Researcher: The target is a DUF483 domain-containing protein from the TACK group: MLAEEIVLDGYEGLKSIVDVVKHVKRLVESLPLSDAMAKACSLYRGFPKVVRAIAEAYASGRLLDLEYRLDVELSLTESYRPPVRPALDPEFALTLRLYSLDHQEVGLFLGYPSCCMESFIGEGRMFFDREHERELEEVRRRGLKVVLTAGFIPCSLNCPNAVRAGLLAHLGDLSTIRRLDDELKKRLPHSHPAYQSFYEVLS

The starting minibinder is: SREELIERVALYARSFERHLYSYPELFPEFIEKFKEIEAIANQDGLSEAELEAIIEQLLDLQEETREKFKEYMKSR

Folding the sequences together gives this model.
């Protein structure tokens, strides 16, 4: 009877990503750009292309307004303490062209589990597919809905690693998720063509 | 319910569209197929059976693109 022993709230998952962004910003502010990038790549060896893109965007001034947006996103997420983290600010992702970078690095940067990364990259499961549909039907029979961080495609709608990472939950009451999503969309308008919400709800 | 099917159609369409925009060189012939499905999905008054058929078309389209994407990812 240990099904609920580890539940990562969505704030902690989002905060860990934002902390990387802010660390790279501090390096850019304190070092010449080439040195800041070299140091960031050394510190974050799993996703050097991602941290280089962040450093270049800060050096060019393109991310200065985005730090305020990440602070708002973190603050709202902390106050709601959702069981699933919202997507990293779509405007941040758009400005960096994040999802056009190396998929392995982006997945590591966003904290996606290795099983989900193998499913997406290795097996080409980059969309919701018939296996997900079957899993959804079973969740629906229990009277529940699946909630995911927007943009995340899990290896399974039952993936325990995705649950522990705050990327996936089965919920009966969506009020916290919907209220947070509404506030995020209101406070953080964006122009990303592929995102309308910070969450995906499968019902 | 019909409302749940409408939401699911929108989800699957967004999921597929997101990747077509990310990899337009890989999927040019599928963009036209997707636009045809999207045009049907945007009609008012679709029945549950029609919504289920649209979901099946989106899932079929996803399956058609999967092998091409797998080969692309292996070559990167």
């Amino acid at each position: 009877m240990l099904a609920e022993e580890i539940v990562l709230d969505g704030y902690e998952g989002l905060k860990s990503i934002v902390d990387v962004v802010k660390h790279v910003k501090r390096l850019v502010e304190s070092l010449p750009l080439s040195d800041a990038m070299a140091k960031a790549c050394s510190l974050y060896r799993g996703f050097p292309k991602v941290v280089r893109a962040i450093a270049e965007a800060y050096a060019s001034g393109r991310l200065l307004d985005l730090e305020y947006r990440l602070d708002v996103e973190l603050s709202l997420t902390e106050s709601y303490r959702p069981p699933v983290r919202p997507a990293l600010d779509p405007e941040f992702a758009l400005t960096l062209r994040l999802y056009s970078l190396d998929h392995q690095e982006v997945g590591l940067f966003l904290g996606y589990p290795s099983c989900c990364m193998e499913s997406f990259i290795g097996e080409g499961r980059m969309f919701f597919d018939r296996e997900h549909e079957r899993e959804l039907e079973e969740v629906r029979r229990r009277g529940l809905k699946v909630v995911l961080t927007a943009g995340f495609i899990p290896c399974s709608l039952n993936c325990p690693n995705a649950v522990r990472a705050g990327l996936l939950a089965h919920l009966g009451d969506l009020s916290t998720i919907r209220r947070l999503d509404d506030e995020l969309k209101k406070r953080l308008p964006h122009s990303h063509p592929a995102y309308q919400s910070f969450y995906e709800v499968l019902s | 319910s019909r409302e749940e099917l409408i939401e699911r159609v929108a989800l699957y369409a967004r999921s597929f569209e997101r990747h077509l925009y990310s990899y337009p060189e890989l999927f040019p012939e599928f963009i036209e197929k997707f636009k045809e499905i999207e045009a049907i999905a945007n009609q008012d008054g679709l029945s549950e059976a029609e919504l289920e058929a649209i979901i099946e078309q989106l899932l079929d389209l996803q399956e058609e693109t999967r092998e091409k994407f797998k080969e692309y990812m292996k070559s990167r």

Modeller: All structures and binding effects here are computed and would need experimental confirmation.

Researcher: Binder D60 forms a salt bridge with target R130, and F69 rests against target G124 and M126. What is the expected affinity change for D60T/F69I?

Modeller: None to speak of. T60 loses the bridge, suggesting it is dispensable, while I69 touches target M126 and F127. The starting design remains the template.

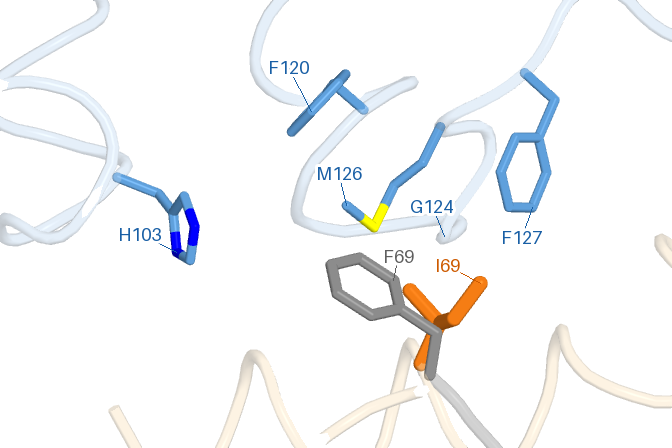
F69I, with the old side chain gray, the new one orange, and target residues including M126 and F127 blue. Here and below, any dashes link polar atoms that lie close in one sampled model; a bond that most other predictions lack is treated as absent in the text.

Researcher: In helix 1, R8 pairs with target E133 and E137, and F16 touches target F127. Would the binder bind better or worse after R8P/F16H?

Modeller: Neither, it is predicted to be similar, so the template stays. P8 touches E133 without either salt bridge, and H16 still meets F127. Proline usually strains helices but seems tolerated here.

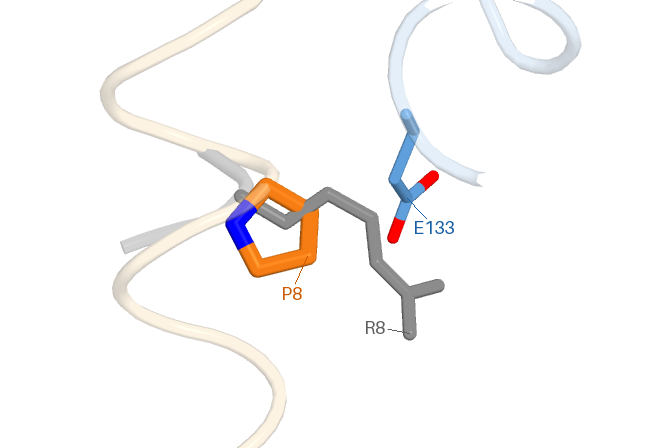
R8P near target E133, with the old binder laid onto the new pose.

Researcher: In helix 3, L59 touches target D129 and R130, while R66 hydrogen-bonds to the target's E123 backbone. How would L59E/R66Y change the interaction?

Modeller: It is predicted to weaken it greatly, and is dropped. No reliable binding arrangement emerges, so contacts cannot explain the loss.

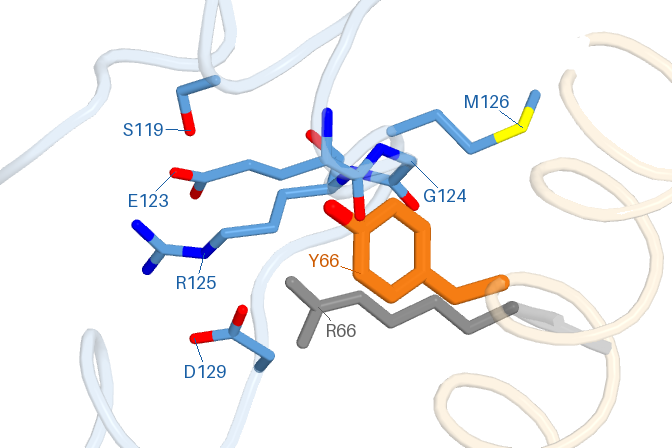
R66Y laid onto the earlier design's pose, near target E123, G124 and R125.

Researcher: Binder Q62 lies against target F127. What affinity change is expected if it changes along with that same leucine, in L59F/Q62N?

Modeller: A predicted increase, making this the template. F59 additionally reaches target E133, and N62 hydrogen-bonds to the target's F128 backbone. The broader ring, the shorter amide's placement, or both may help.

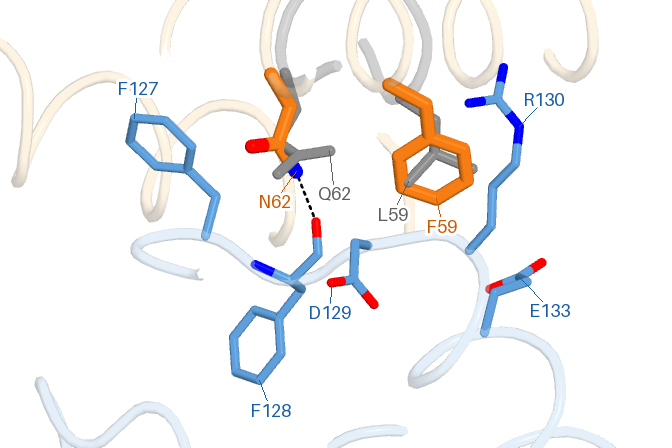
L59F/Q62N beside target F127, F128, R130 and E133.

Researcher: Would binding be better or worse after N62H, replacing that new partner of target F128?

Modeller: Neither, by prediction. H62 bonds to the target's M126 backbone instead, perhaps an even trade. N62 stays.

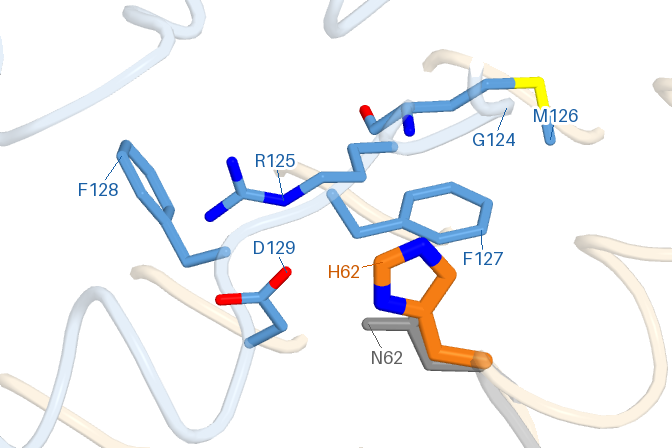
N62H beside target M126, F127 and F128.

Researcher: How would D60T alone, removing a bridge to target R130, change the interaction?

Modeller: It likely wouldn't, in the model. T60 hardly reaches R130, but binder E63 picks up a bridge to it, possibly compensating. The template keeps D60.

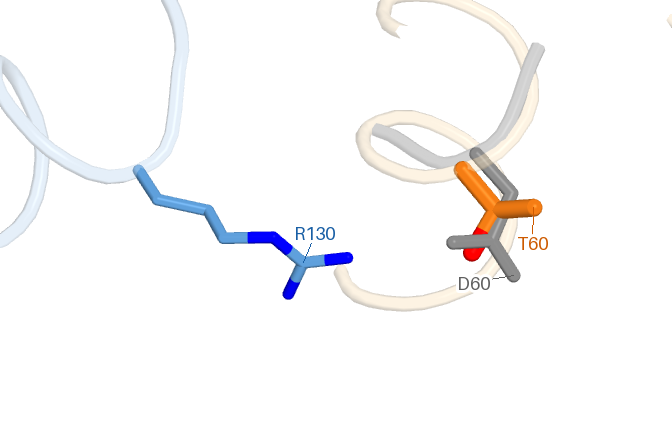
D60T beside target R130.

Researcher: Besides its salt bridges, binder R8 contacts target L136 and the S203 backbone. What is the expected affinity change for R8T?

Modeller: A predicted decrease, so R8 stays. T8 only grazes target E133 and R140. Lost bridges are an incomplete explanation, since the proline variant lost them without penalty.

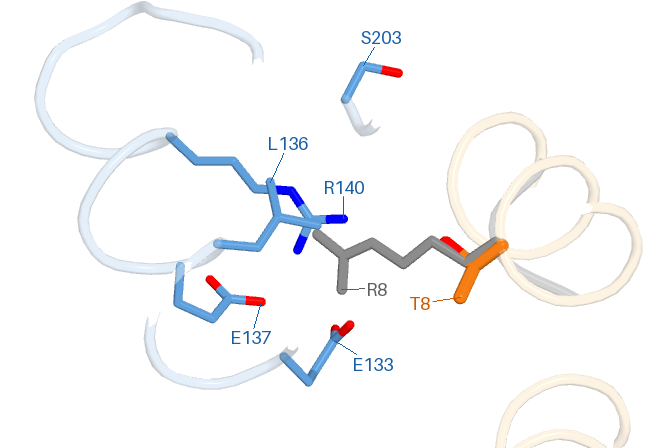
R8T near target E133, E137 and R140.

Researcher: Binder R18 pairs with target E200, Y21 touches target H192 and P193, and T65 meets target F127. With R8 also replaced, is binding better or worse after R8Y/R18Y/Y21M/T65V?

Modeller: Far worse, the prediction says, so none is kept. Both new tyrosines find hydrogen bonds but forfeit salt bridges, M21 loses steady contact, and V65 still meets F127. Removing two positive charges near target glutamates may hurt, though no replacement is isolated.

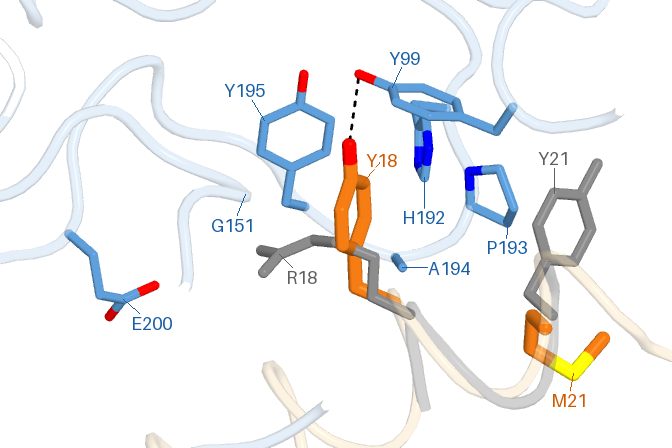
R18Y/Y21M near target Y99, H192, A194 and E200.

Researcher: Binder S15 touches target F128, and S22 just brushes target Y99. How would S15W/S22M change the interaction?

Modeller: Little change is predicted, and the template stands. W15 spreads across target F127, F128, L148, I153 and L202 and bonds to E200, while M22 meets target Y99 and A194. The contacts don't explain why this brings no gain.

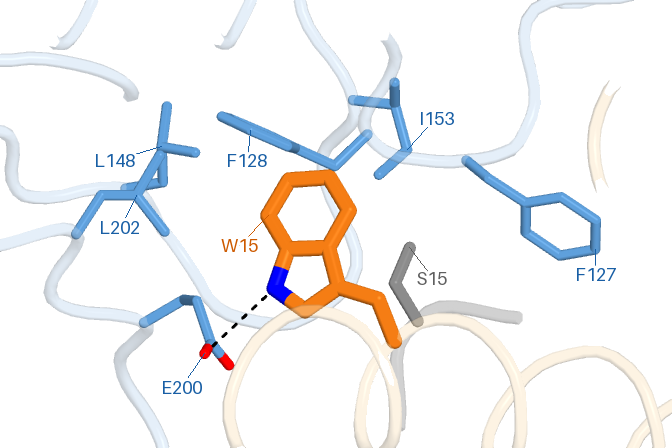
S15W among target F128, I153, E200 and L202.

Researcher: Binder R18 bonds to target E200 and the A194 backbone, and H19 to the target's M126 backbone. What affinity change is expected for R18A/H19Q?

Modeller: Essentially none is computed, so the template holds. Q19 preserves the backbone bond, while A18 makes little contact. Arginine seems dispensable in this pairing.

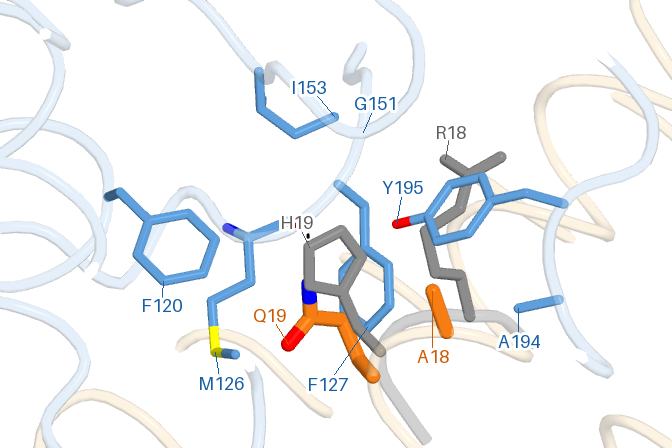
R18A/H19Q near target M126, F127 and A194.

Researcher: Binder Y23 hydrogen-bonds to target H103, and F69 covers target F120, G124 and M126. Would binding be better or worse after Y23W/F69D?

Modeller: Neither, it should be similar in the model, and is not adopted. W23 touches H103 without the bond, and D69 retains only M126. Binder M73 gains contact with H103 and F120, perhaps offsetting this.

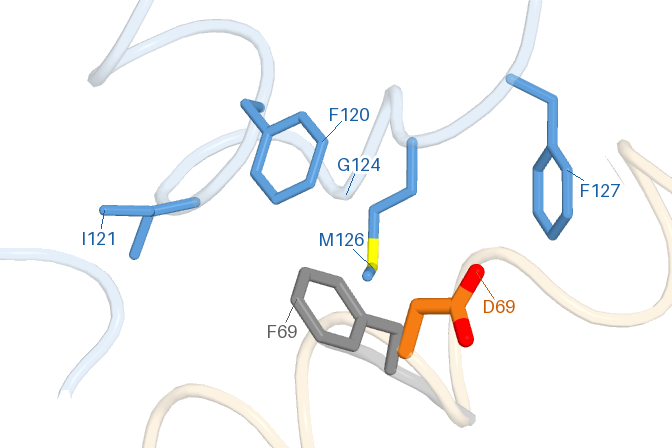
F69D near target F120, G124 and M126.

Researcher: Binder F16 and H19 touch target F127, E63 has no steady partner, and R66 sits near target R125. How would F16M/H19Q/E63D/R66Q change the interaction?

Modeller: It would strengthen it, by prediction, and becomes the template. M16 and Q19 keep touching F127, D63 bridges to target R130, and Q66 retains the bond to the target's E123 backbone. Relieving repulsion from R125 and adding a charge pair may both help, but the credit cannot be divided.

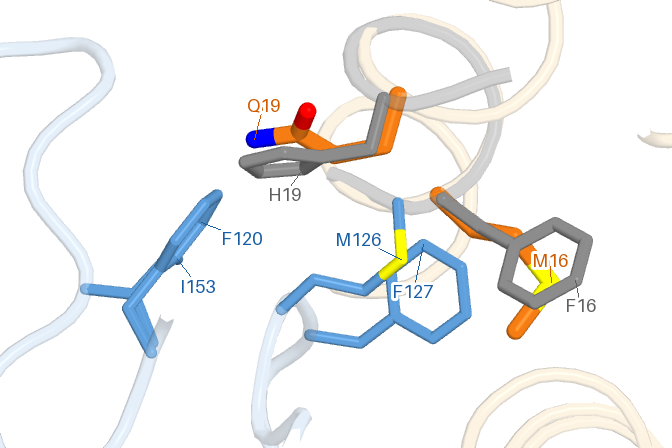
F16M/H19Q beside target F120, M126 and F127.

Researcher: Binder S15 meets target F128, and T65 meets target F127. What is the expected affinity change for S15L/T65A?

Modeller: A computed increase, and both join the template. L15 reaches target F128, E200 and L202, while A65 stays against F127. Leucine may fit this largely nonpolar patch better than serine or tryptophan, though both replacements also favor a helix.

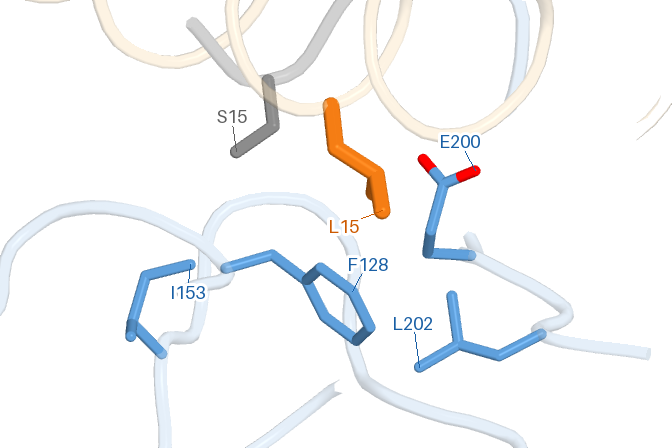
S15L among target F128, E200 and L202.

Researcher: Binder R18 still pairs with target E200, and R76 hydrogen-bonds to target H103. Is binding better or worse after R18W/R76N?

Modeller: Worse, apparently, in the prediction, so both arginines stay. W18 lies against target G151, A194 and Y195 without the bridge, and N76 has no lasting contact. Since alanine was tolerated at 18, tryptophan's bulk or the loss of R76 may be responsible.

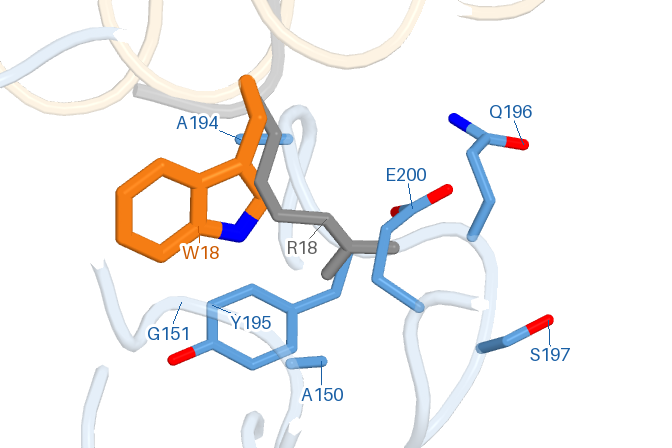
R18W near target G151, A194, Y195 and E200.

Researcher: Binder M16 touches target F127, while Q19, N62 and Q66 hydrogen-bond along the target's M126 to F128 backbone. How would M16L/Q19G/N62Q/Q66K change the interaction?

Modeller: It is predicted to weaken it, leaving the template unchanged. L16 and Q62 keep the main contacts, but G19 and K66 lose their backbone bonds, and K66 brings positive charge near target R125. Either effect could contribute.

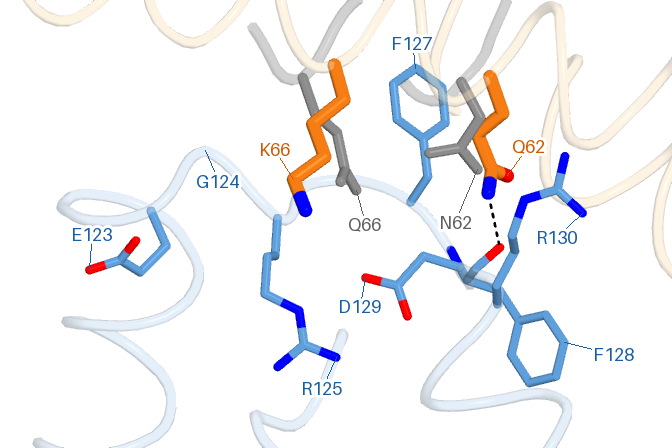
N62Q/Q66K beside target R125, F127 and F128.

Researcher: Binder S22 scarcely reaches target Y99. What affinity change is expected for S22L?

Modeller: A predicted increase, giving a new template. L22 nestles against target Y99, A194 and Y195, probably burying nonpolar surface that serine leaves open. Methionine brought no gain here, but it came with W15 and lacked the Y195 contact.

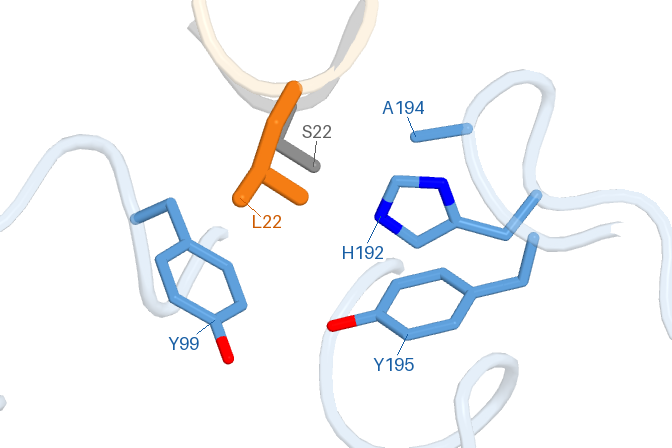
S22L among target Y99, A194 and Y195.

Researcher: Binder Q19 and Q66 both bond to the target's M126 backbone, and Q66 also to that of F127. Would binding be better or worse after Q19G/Q66K?

Modeller: Far worse, as modelled, so both glutamines stay. G19 makes almost no contact, and K66 trades its backbone bonds for a bridge to target D129. That seemingly cannot cover the losses, and glycine may also loosen the helix.

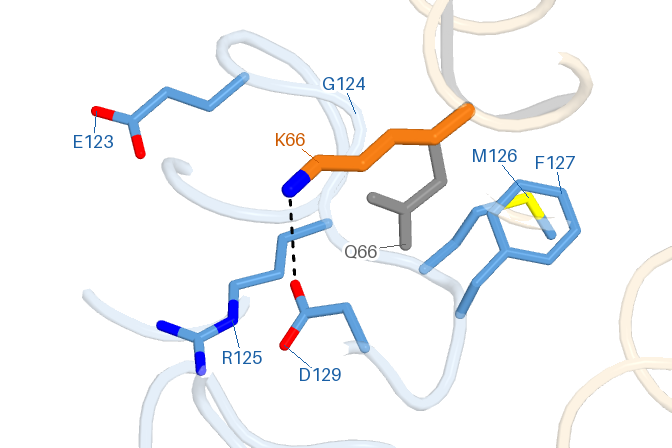
Q66K near target G124, M126, F127 and D129.

Researcher: Which design comes out best overall?

Modeller: The one carrying S15L/F16M/H19Q/S22L/L59F/Q62N/E63D/T65A/R66Q, predicted to bind far better than the start: SREELIERVALYARLMERQLYLYPELFPEFIEKFKEIEAIANQDGLSEAELEAIIEQLFDLNDEAQEKFKEYMKSR

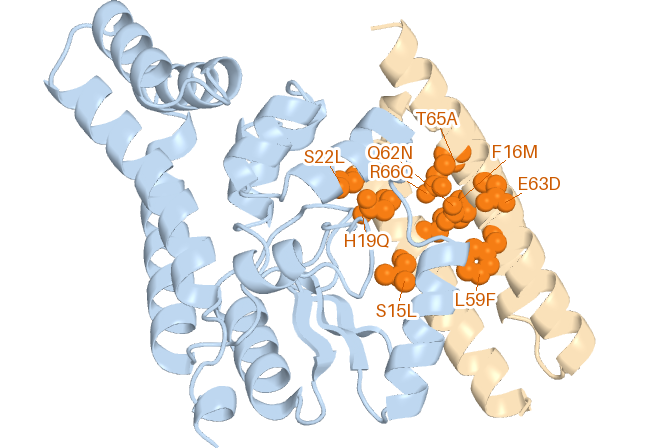
The final complex, with the target pale blue, the binder pale orange and changed side chains as orange spheres.

Researcher: What does this target want from a binder?

Modeller: The predictions favor two helices gripping the target's loop around M126 to F128, with neutral amides at binder positions 19, 62 and 66 bonding to its backbone. Around these they favor nonpolar side chains: leucine at 15, methionine at 16, phenylalanine at 59 and, most clearly, leucine at 22, the only gain traced to a single replacement. In the favored design, acidic residues at binder 56, 60 and 63 surround target R130, and arginines at 8 and 18 face target glutamates, though some of these bridges appear expendable.

The predictions disfavor threonine at 8, glycine at 19 combined with lysine at 66, and glutamate at 59 combined with tyrosine at 66. Large aromatics at 18 are also suspect, although they never appear alone.